Scientist: The target is an ERCC4 domain-containing protein from the DPANN group, possibly a single domain of it: MKKILDIFSSKKTKPKTPITIVLDHREKNSLIPSELMKLGFTLEFKQLPVGDYLINKTAIERKTISDFKTSIINKRIMRQLLELKQYPSHLMILEGLENENPYSGIIHENAFRGFLLSILTDYQIPIIFTLNEKDTARYISVLAKKQKKSAPSIRASKIFLTEKERLQFILEGFPQIGPSTSTKLLSHFKTIKNIANASEEELRNLIGKKSEIIYKLFNLQILS

The starting minibinder is: MDPLERLLSLELDPEEAGRILVAFLEAMAQADSEEAERRAEEEFEEAVRWAEEEVERRRRRRR

Computed backbone of the complex, before any changes:
Amino acid sequence: MKKILDIFSSKKTKPKTPITIVLDHREKNSLIPSELMKLGFTLEFKQLPVGDYLINKTAIERKTISDFKTSIINKRIMRQLLELKQYPSHLMILEGLENENPYSGIIHENAFRGFLLSILTDYQIPIIFTLNEKDTARYISVLAKKQKKSAPSIRASKIFLTEKERLQFILEGFPQIGPSTSTKLLSHFKTIKNIANASEEELRNLIGKKSEIIYKLFNLQILS
Amino acid sequence: MDPLERLLSLELDPEEAGRILVAFLEAMAQADSEEAERRAEEEFEEAVRWAEEEVERRRRRRR
């Protein structure tokens, strides 16, 4: 049995060095830089091409709830989101729940919810709401102290109950492949190796158009 | 009234509103000419009119 405390068993004993946070010059007008310095960070102001903060290869776009609504009305929000999405790891912070009601004003709550969910589900841009600038600084602090990771993993959980479920999890990592399709593939081909070696025609005969994505990804070369 | 403000103020279904907004705002963000912007705005106006009619039609059914 794996103990929860094992996640701490490799604690580092390194000397403390200040962590440097890179942020855009425009953030000087907020209380966040001073809050981050109180928390022990060193700041490097730059003219960032995208976002307001760059932390461990994560690009952060910060907007107050009011600024978010204004960016919808003036049609600038989507361009900003598309630029943010160019970073492999990215997120948007919507700040101000303490003093701003997201559902008030000229934007109907249905439009607000609909657009917000489209950003989250269709564009898969993570969104965090914060109470105020101090709360935002605390989220940034936590992110800056996290151990660095590569781009987001497709792995959703470490908990695989059986080897069959592990194979299903692997196959369900392909776009548009869910539990039904992964089961079909395993039942027919028996192994992931056999699925990878299958012709596009064999895959198409079993799962239709979804075969195009699987076949493409098995043959994709990564340039290095 | 500006078509975007018209859509944003409607009591339209959330999924429909989100889809229309994303389609318009993305087309405007990717437009590389005044003609492309005009086309996006024309298509959006049609969508807004549809949405206004749908909201009215659905209100009548709830009577």

All structures and outcomes here are computed predictions, not measurements.

Take L12H/G18T/A29I. In the binder's loop, Leu12 makes a backbone hydrogen bond to target Asn110. In helix 2, Gly18 grazes target Gly114, Phe115 and Ser118, while Ala29 meets Met78 and Arg79. What happens to complex formation?

Colleague: It's predicted to be strongly disfavoured, with no reliable pose. Larger side chains at 18 or 29 might crowd the target, but the substitutions can't be separated.

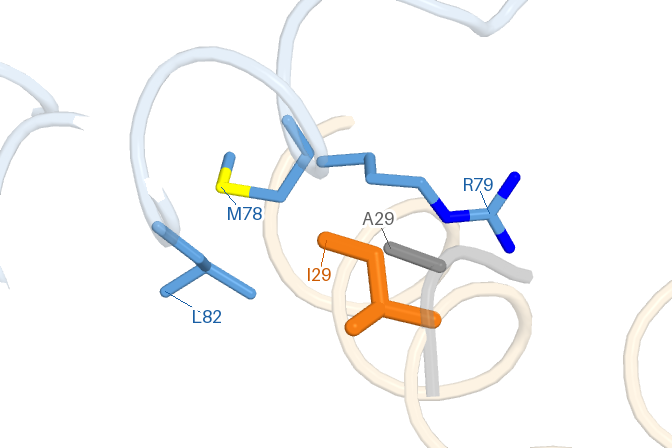
A29I overlaid on the parent pose near Met78, Arg79 and Leu82, with the old side chain gray, the new orange and target residues blue. The close-ups each come from a single predicted structure, whose polar contacts are dashed; the text counts only contacts that most of the models share.

Scientist: Next, L8R/L25Y/A29V. Leu8, in helix 1, contacts target Ile72 and Ile107, and Leu25, in helix 2, target Lys75 and Phe115. The effect on binding, briefly?

Colleague: Sharply negative, as predicted. No convincing complex forms. A charge among isoleucines, or a bulkier ring at 25, could disrupt hydrophobic packing.

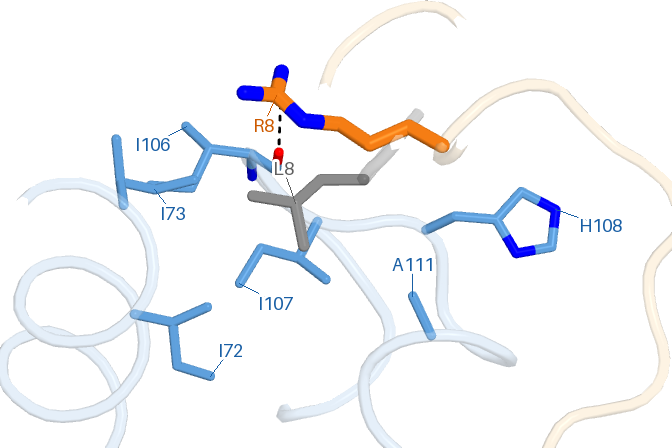
L8R near target Ile72, Ile73 and Ile107.

Scientist: I'm considering S9A/P14A/A29V/Q30Y. Ser9 brushes target Ile106 and His108, Pro14 rests against Asn110, and Gln30 skims Leu82. Worth it?

Colleague: Not for binding; no change is expected. Tyr30 settles against target Leu82, and the other substituted positions keep their partners. Val29 evidently fits, shifting suspicion for the previous loss toward the leucine replacements.

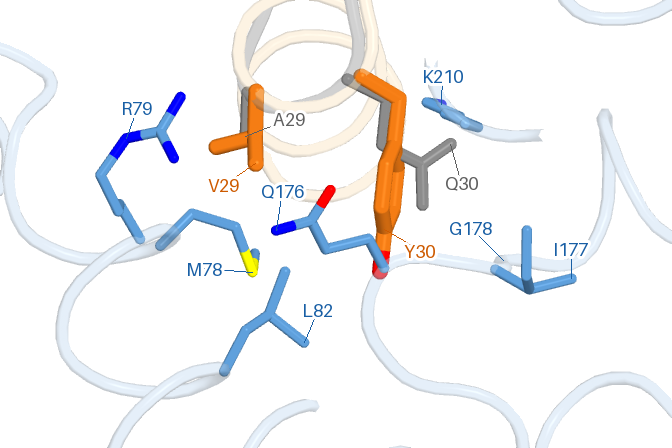
A29V/Q30Y near target Met78, Arg79 and Leu82, with the old binder overlaid on the new pose.

Scientist: Assume E11P/E16K/L21I. Loop residue Glu11 touches target His108; in helix 2, Glu16 has no steady partner and Leu21 meets target Phe115. Is binding predicted to drop?

Colleague: No, it's predicted to rise, and this becomes the parent sequence. Pro11 keeps target His108, Ile21 adds Ala111, and Lys16 stays free. Binder Glu5 gains target Ile73 and Ile106, and binder Leu8 gains Ile73, though binder Met28 loses a backbone hydrogen bond. Proline may stiffen the loop and seat helix 1, but no substitution earns sole credit.

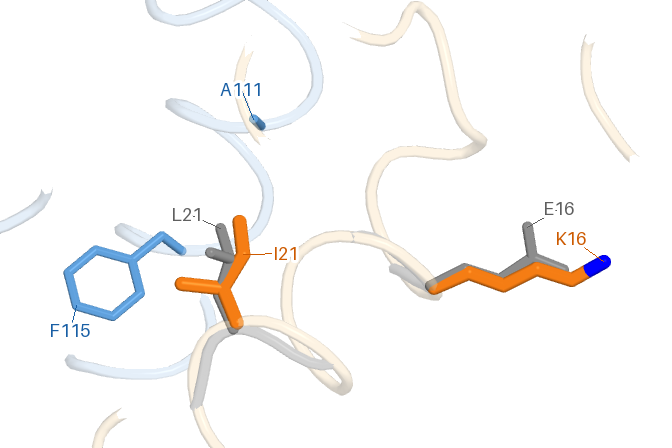
L21I/E16K with target Ala111 and Phe115.

Scientist: Is D2E/P11G/P14K/E26W a gain-of-binding mutant? Besides the prolines beside target His108 and Asn110, it replaces Asp2, salt-bridged to target Lys75, and Glu26, hydrogen-bonded to target Tyr123.

Colleague: No, a large loss is predicted, without a dependable pose. Removing the prolines may loosen the loop region, and tryptophan can't accept a hydrogen bond as glutamate does.

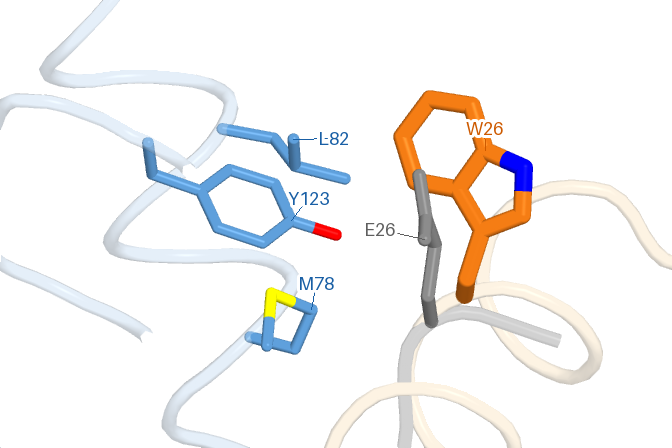
E26W overlaid on the parent pose near target Met78, Leu82 and Tyr123.

Scientist: What's the binding outcome of V22M/F24Y/M28L/A40V? In helix 2, Val22 contacts target Met78, Phe115 and Tyr123, Phe24 meets Lys75, and Met28 grazes Arg79. Ala40, in helix 3, has no steady partner.

Colleague: A predicted improvement, making this the parent sequence. Met22 gives up target Met78 but reaches Ser118 and Ile119, keeping Phe115 and Tyr123. Tyr24 and Leu28 both lie against target Lys75, and Val40 stays uninvolved. Better nonpolar coverage is plausible, though the credit is collective.

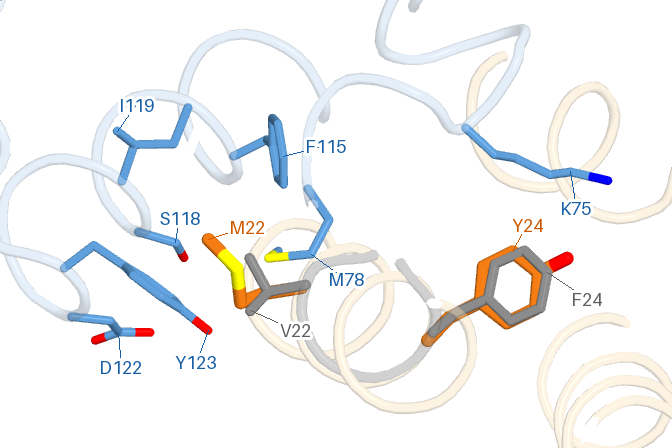
V22M/F24Y near target Lys75, Phe115, Ile119 and Tyr123.

Scientist: Predict complex formation for P14H/A17V/E26Y. Pro14 touches target Asn110 and Ala17 target Ala111; Glu26 lies against target Met78 and bonds to Tyr123.

Colleague: It's predicted to be heavily disfavoured. Val17 keeps its partner and Tyr26 reaches target Leu82, but the Tyr123 hydrogen bond disappears. His14 only skims the surface, and helix 1 sheds contacts. Extra packing apparently doesn't offset those losses.

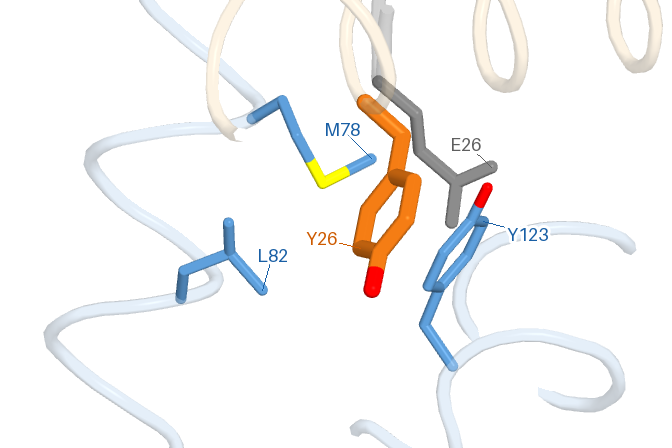
E26Y near target Met78, Leu82 and Tyr123.

Scientist: E5R/R19K/A29V? Glu5 rests on target Ile73 and Ile106, Arg19 brushes Ser118, and Ala29 now meets only Met78.

Colleague: Neutral, by prediction. Arg5 and Lys19 keep the same partners, and Val29 adds target Arg79. Position 5 probably uses its side chain's carbon stem rather than its charge.

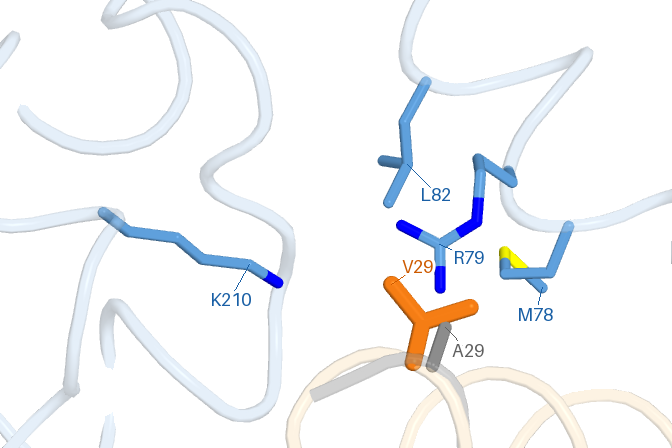
A29V near target Met78, Arg79 and Leu82, with the old binder overlaid on the new pose.

Scientist: Is D13E/A17S/R19K worthwhile? Loop residue Asp13 lacks a steady partner, Ala17 touches target Ala111, and Arg19 grazes Ser118.

Colleague: Not for binding, which is expected to hold steady. Contacts are unchanged, probably because all three substitutions are conservative.

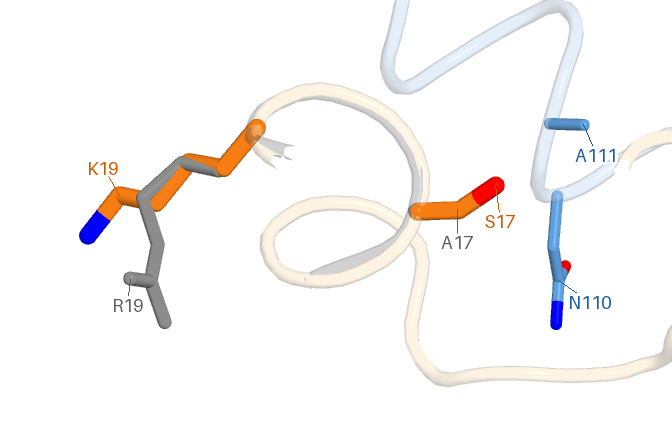
A17S/R19K with target Asn110 and Ala111.

Scientist: Suppose E5R/S9A/A29V, at positions facing target Ile73, Ile106, His108 and Met78. Would binding fall?

Colleague: No, it's predicted to stay level. Each keeps its partners. Ser9's contact is marginal, so its hydroxyl seems dispensable.

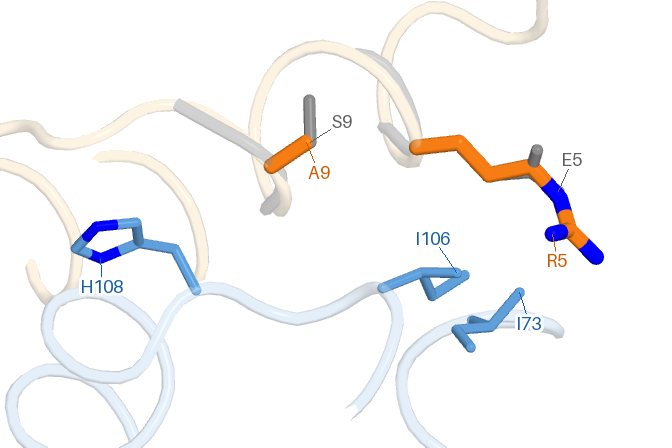
E5R/S9A near target Ile73, Ile106 and His108.

Scientist: Does E5D/L25V/A29L gain binding? Glu5 meets target Ile73 and Ile106; Leu25 spans Lys75, Met78 and Phe115; Ala29 meets Met78.

Colleague: No, it's predicted to lose heavily. Asp5 hardly reaches its isoleucines, Val25 trades target Lys75 for Ile77, and Leu29 extends to Arg79 and Leu82. Shortening two side chains while enlarging another may spoil the fit.

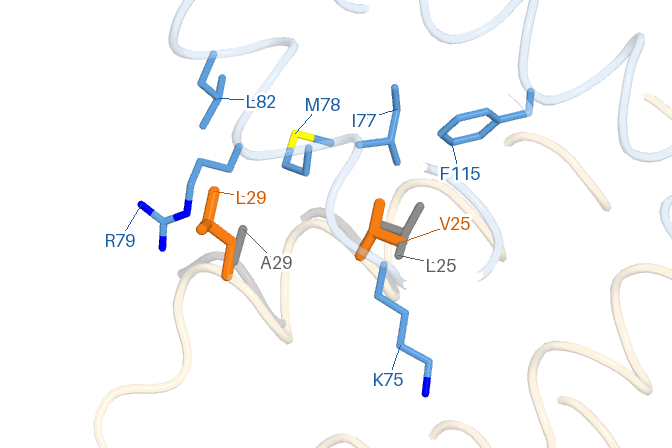
L25V/A29L near target Lys75, Ile77, Met78 and Phe115.

Scientist: What comes of A17S/A29V/Q30E? The alanines touch target Ala111 and Met78, and Gln30 has no steady contact.

Colleague: No meaningful shift is predicted. Ser17's contact weakens, Val29 keeps target Met78, and Glu30 stays free, presumably leaving its charge harmlessly in solvent.

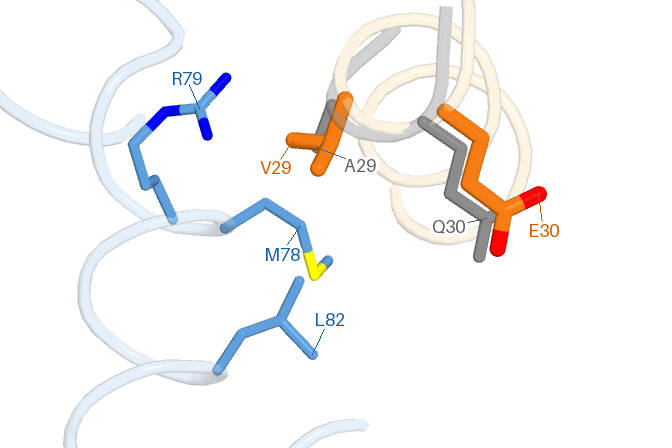
A29V/Q30E near target Met78, Arg79 and Leu82.

Scientist: How does S9A/L12F/M22A affect complex formation? Ser9 is peripheral, Leu12 bonds to target Asn110, and Met22 covers Phe115, Ser118, Ile119 and Tyr123.

Colleague: It's predicted to be unaffected. Phe12 keeps the bond, which uses the backbone. Ala22 loses target Ser118 and Ile119, and binder Glu5 and Ala17 lose contacts, while binder Gly18 gains a backbone hydrogen bond to Ser118. That may compensate; methionine seems inessential.

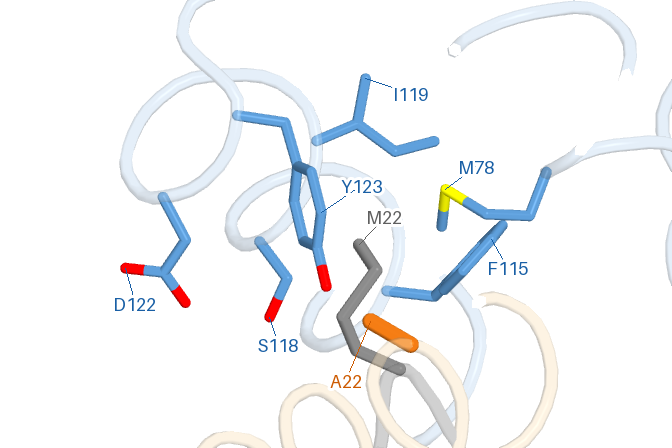
M22A near target Phe115, Ser118, Ile119 and Tyr123.

Scientist: Your short verdict on L8M/L25V/L28V? Leu8 sits among target Ile72, Ile73 and Ile107, Leu25 spans Lys75, Met78 and Phe115, and Leu28 touches Lys75.

Colleague: Strongly negative in the prediction, with no trustworthy pose. All three stay hydrophobic, so shape probably matters. Valine also favours helices less than leucine.

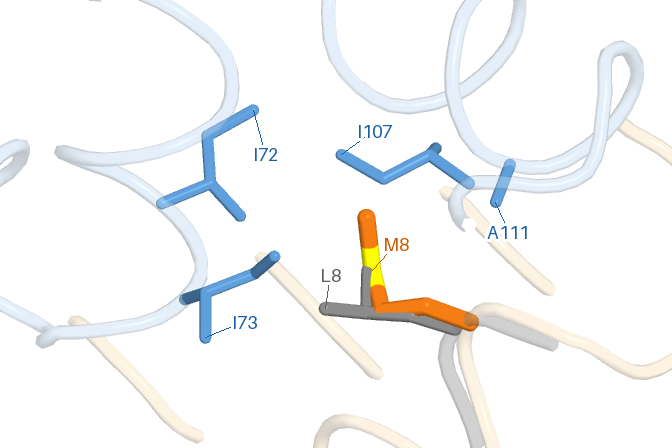
L8M near target Ile72, Ile73 and Ile107.

Scientist: Is S9V/P14G/L25K/A29S worth making? Ser9 grazes target His108, Pro14 meets Asn110, and Leu25 and Ala29 share Met78.

Colleague: Probably not; binding is predicted to fall steeply, and no clear pose emerges. Lys25 would put a positive charge on a nonpolar patch beside target Lys75, and glycine may loosen helix 2.

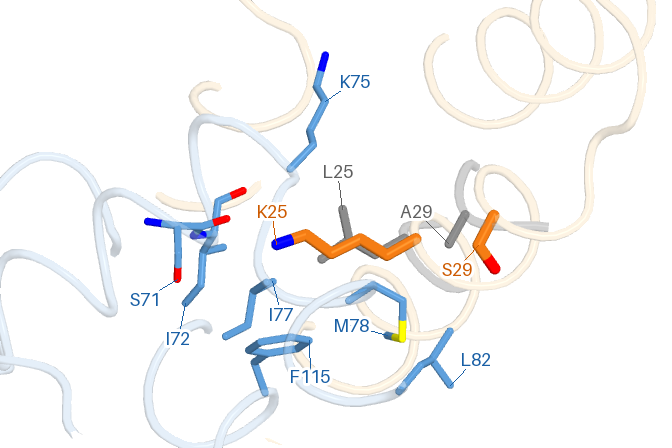
L25K/A29S overlaid on the parent pose near target Lys75, Met78 and Phe115.

Scientist: Assume L8F/L12N/E26R, replacing Leu8 among the target's isoleucines and the residues bonded to its Asn110 and Tyr123. Does binding drop?

Colleague: Yes, it's predicted to drop sharply, leaving no credible complex. Phenylalanine may be too bulky at 8, and arginine can't replace glutamate as a hydrogen-bond acceptor.

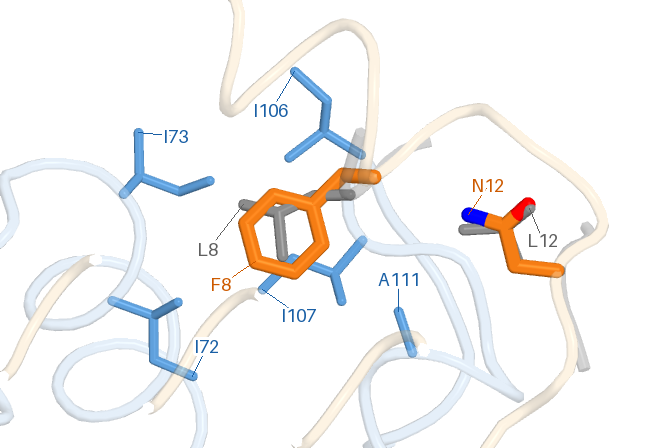
L8F/L12N near target Ile72, Ile73 and Ile107.

Scientist: Would I21G/E26D/L28R count as a gain? Ile21 contacts target Ala111 and Phe115, Glu26 Met78 and Tyr123, and Leu28 Lys75.

Colleague: No, it's predicted to be neutral. Asp26 preserves the hydrogen bond, suggesting the carboxylate matters more than length. Arg28 still touches target Lys75. Gly21 nearly loses target Phe115, and binder Leu25 does lose it, but binder Leu8 picks it up, perhaps compensating.

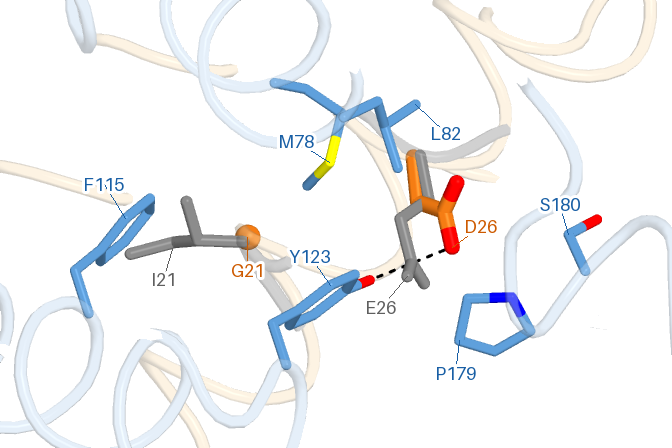
E26D/I21G near target Met78, Phe115 and Tyr123, with the old binder overlaid on the new pose.

Scientist: And the outcome of L10Q/E26K/A29G? Loop residue Leu10 brushes target His108, Glu26 bonds to Tyr123, and Ala29 touches Met78.

Colleague: A large predicted reduction. Gln10 stays marginal, Lys26 touches target Tyr123 without the hydrogen bond, and both Lys26 and Gly29 lose Met78. This part of helix 2 probably loses its hold.

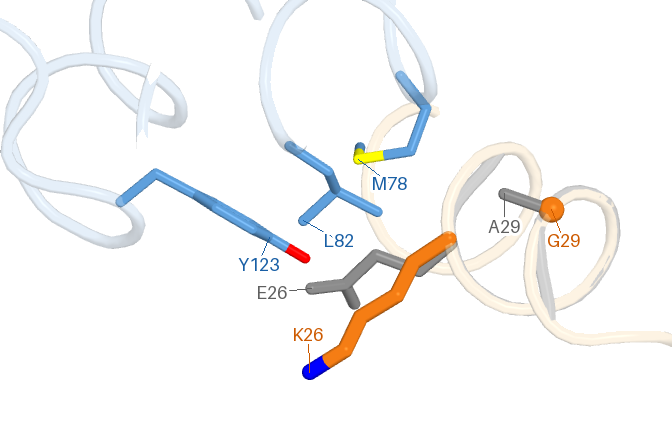
E26K/A29G near target Met78, Leu82 and Tyr123.

Scientist: Which design is best overall?

Colleague: The parent sequence carrying E11P/E16K/L21I/V22M/F24Y/M28L/A40V, predicted to bind far better than the start, with a confidently modelled interface: MDPLERLLSLPLDPEKAGRIIMAYLEALAQADSEEAERRVEEEFEEAVRWAEEEVERRRRRRR

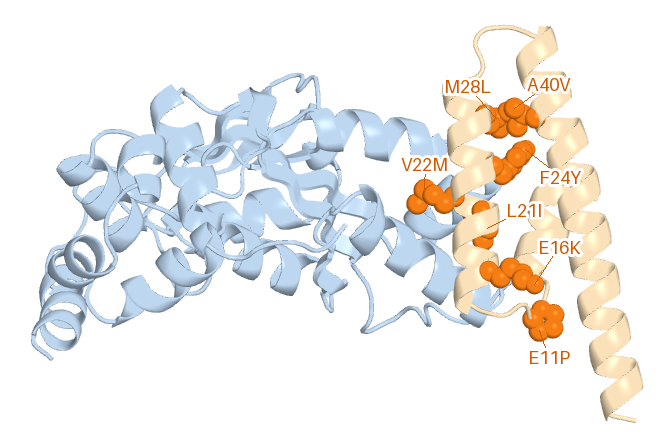
The final complex, with the target pale blue, the binder pale orange and side chains that differ from the start as orange spheres.

Scientist: So what does this target want?

Colleague: The predictions favour binder Leu8 against target Ile72, Ile73 and Ile107, Leu25 against Lys75, Met78 and Phe115, and an acidic residue at 26 bonding to Tyr123. Every mutant departing from these fares far worse in prediction, though always with other substitutions present.

They also favour alanine or valine at binder position 29, proline or alanine at 14, and a hydrophobic residue at 12. Pro11, Ile21, Met22, Tyr24 and Leu28 arrive with the predicted gains, although 21, 22 and 28 can tolerate change. The best model retains Asp2's salt bridge to target Lys75 and the backbone bonds to target His108 and Asn110.

The predictions argue against reshaping or charging Leu8 and Leu25, aromatic or basic residues at 26, and anything larger than valine at 29. Conservative changes at peripheral positions such as 9, 13 and 19 are expected to add little.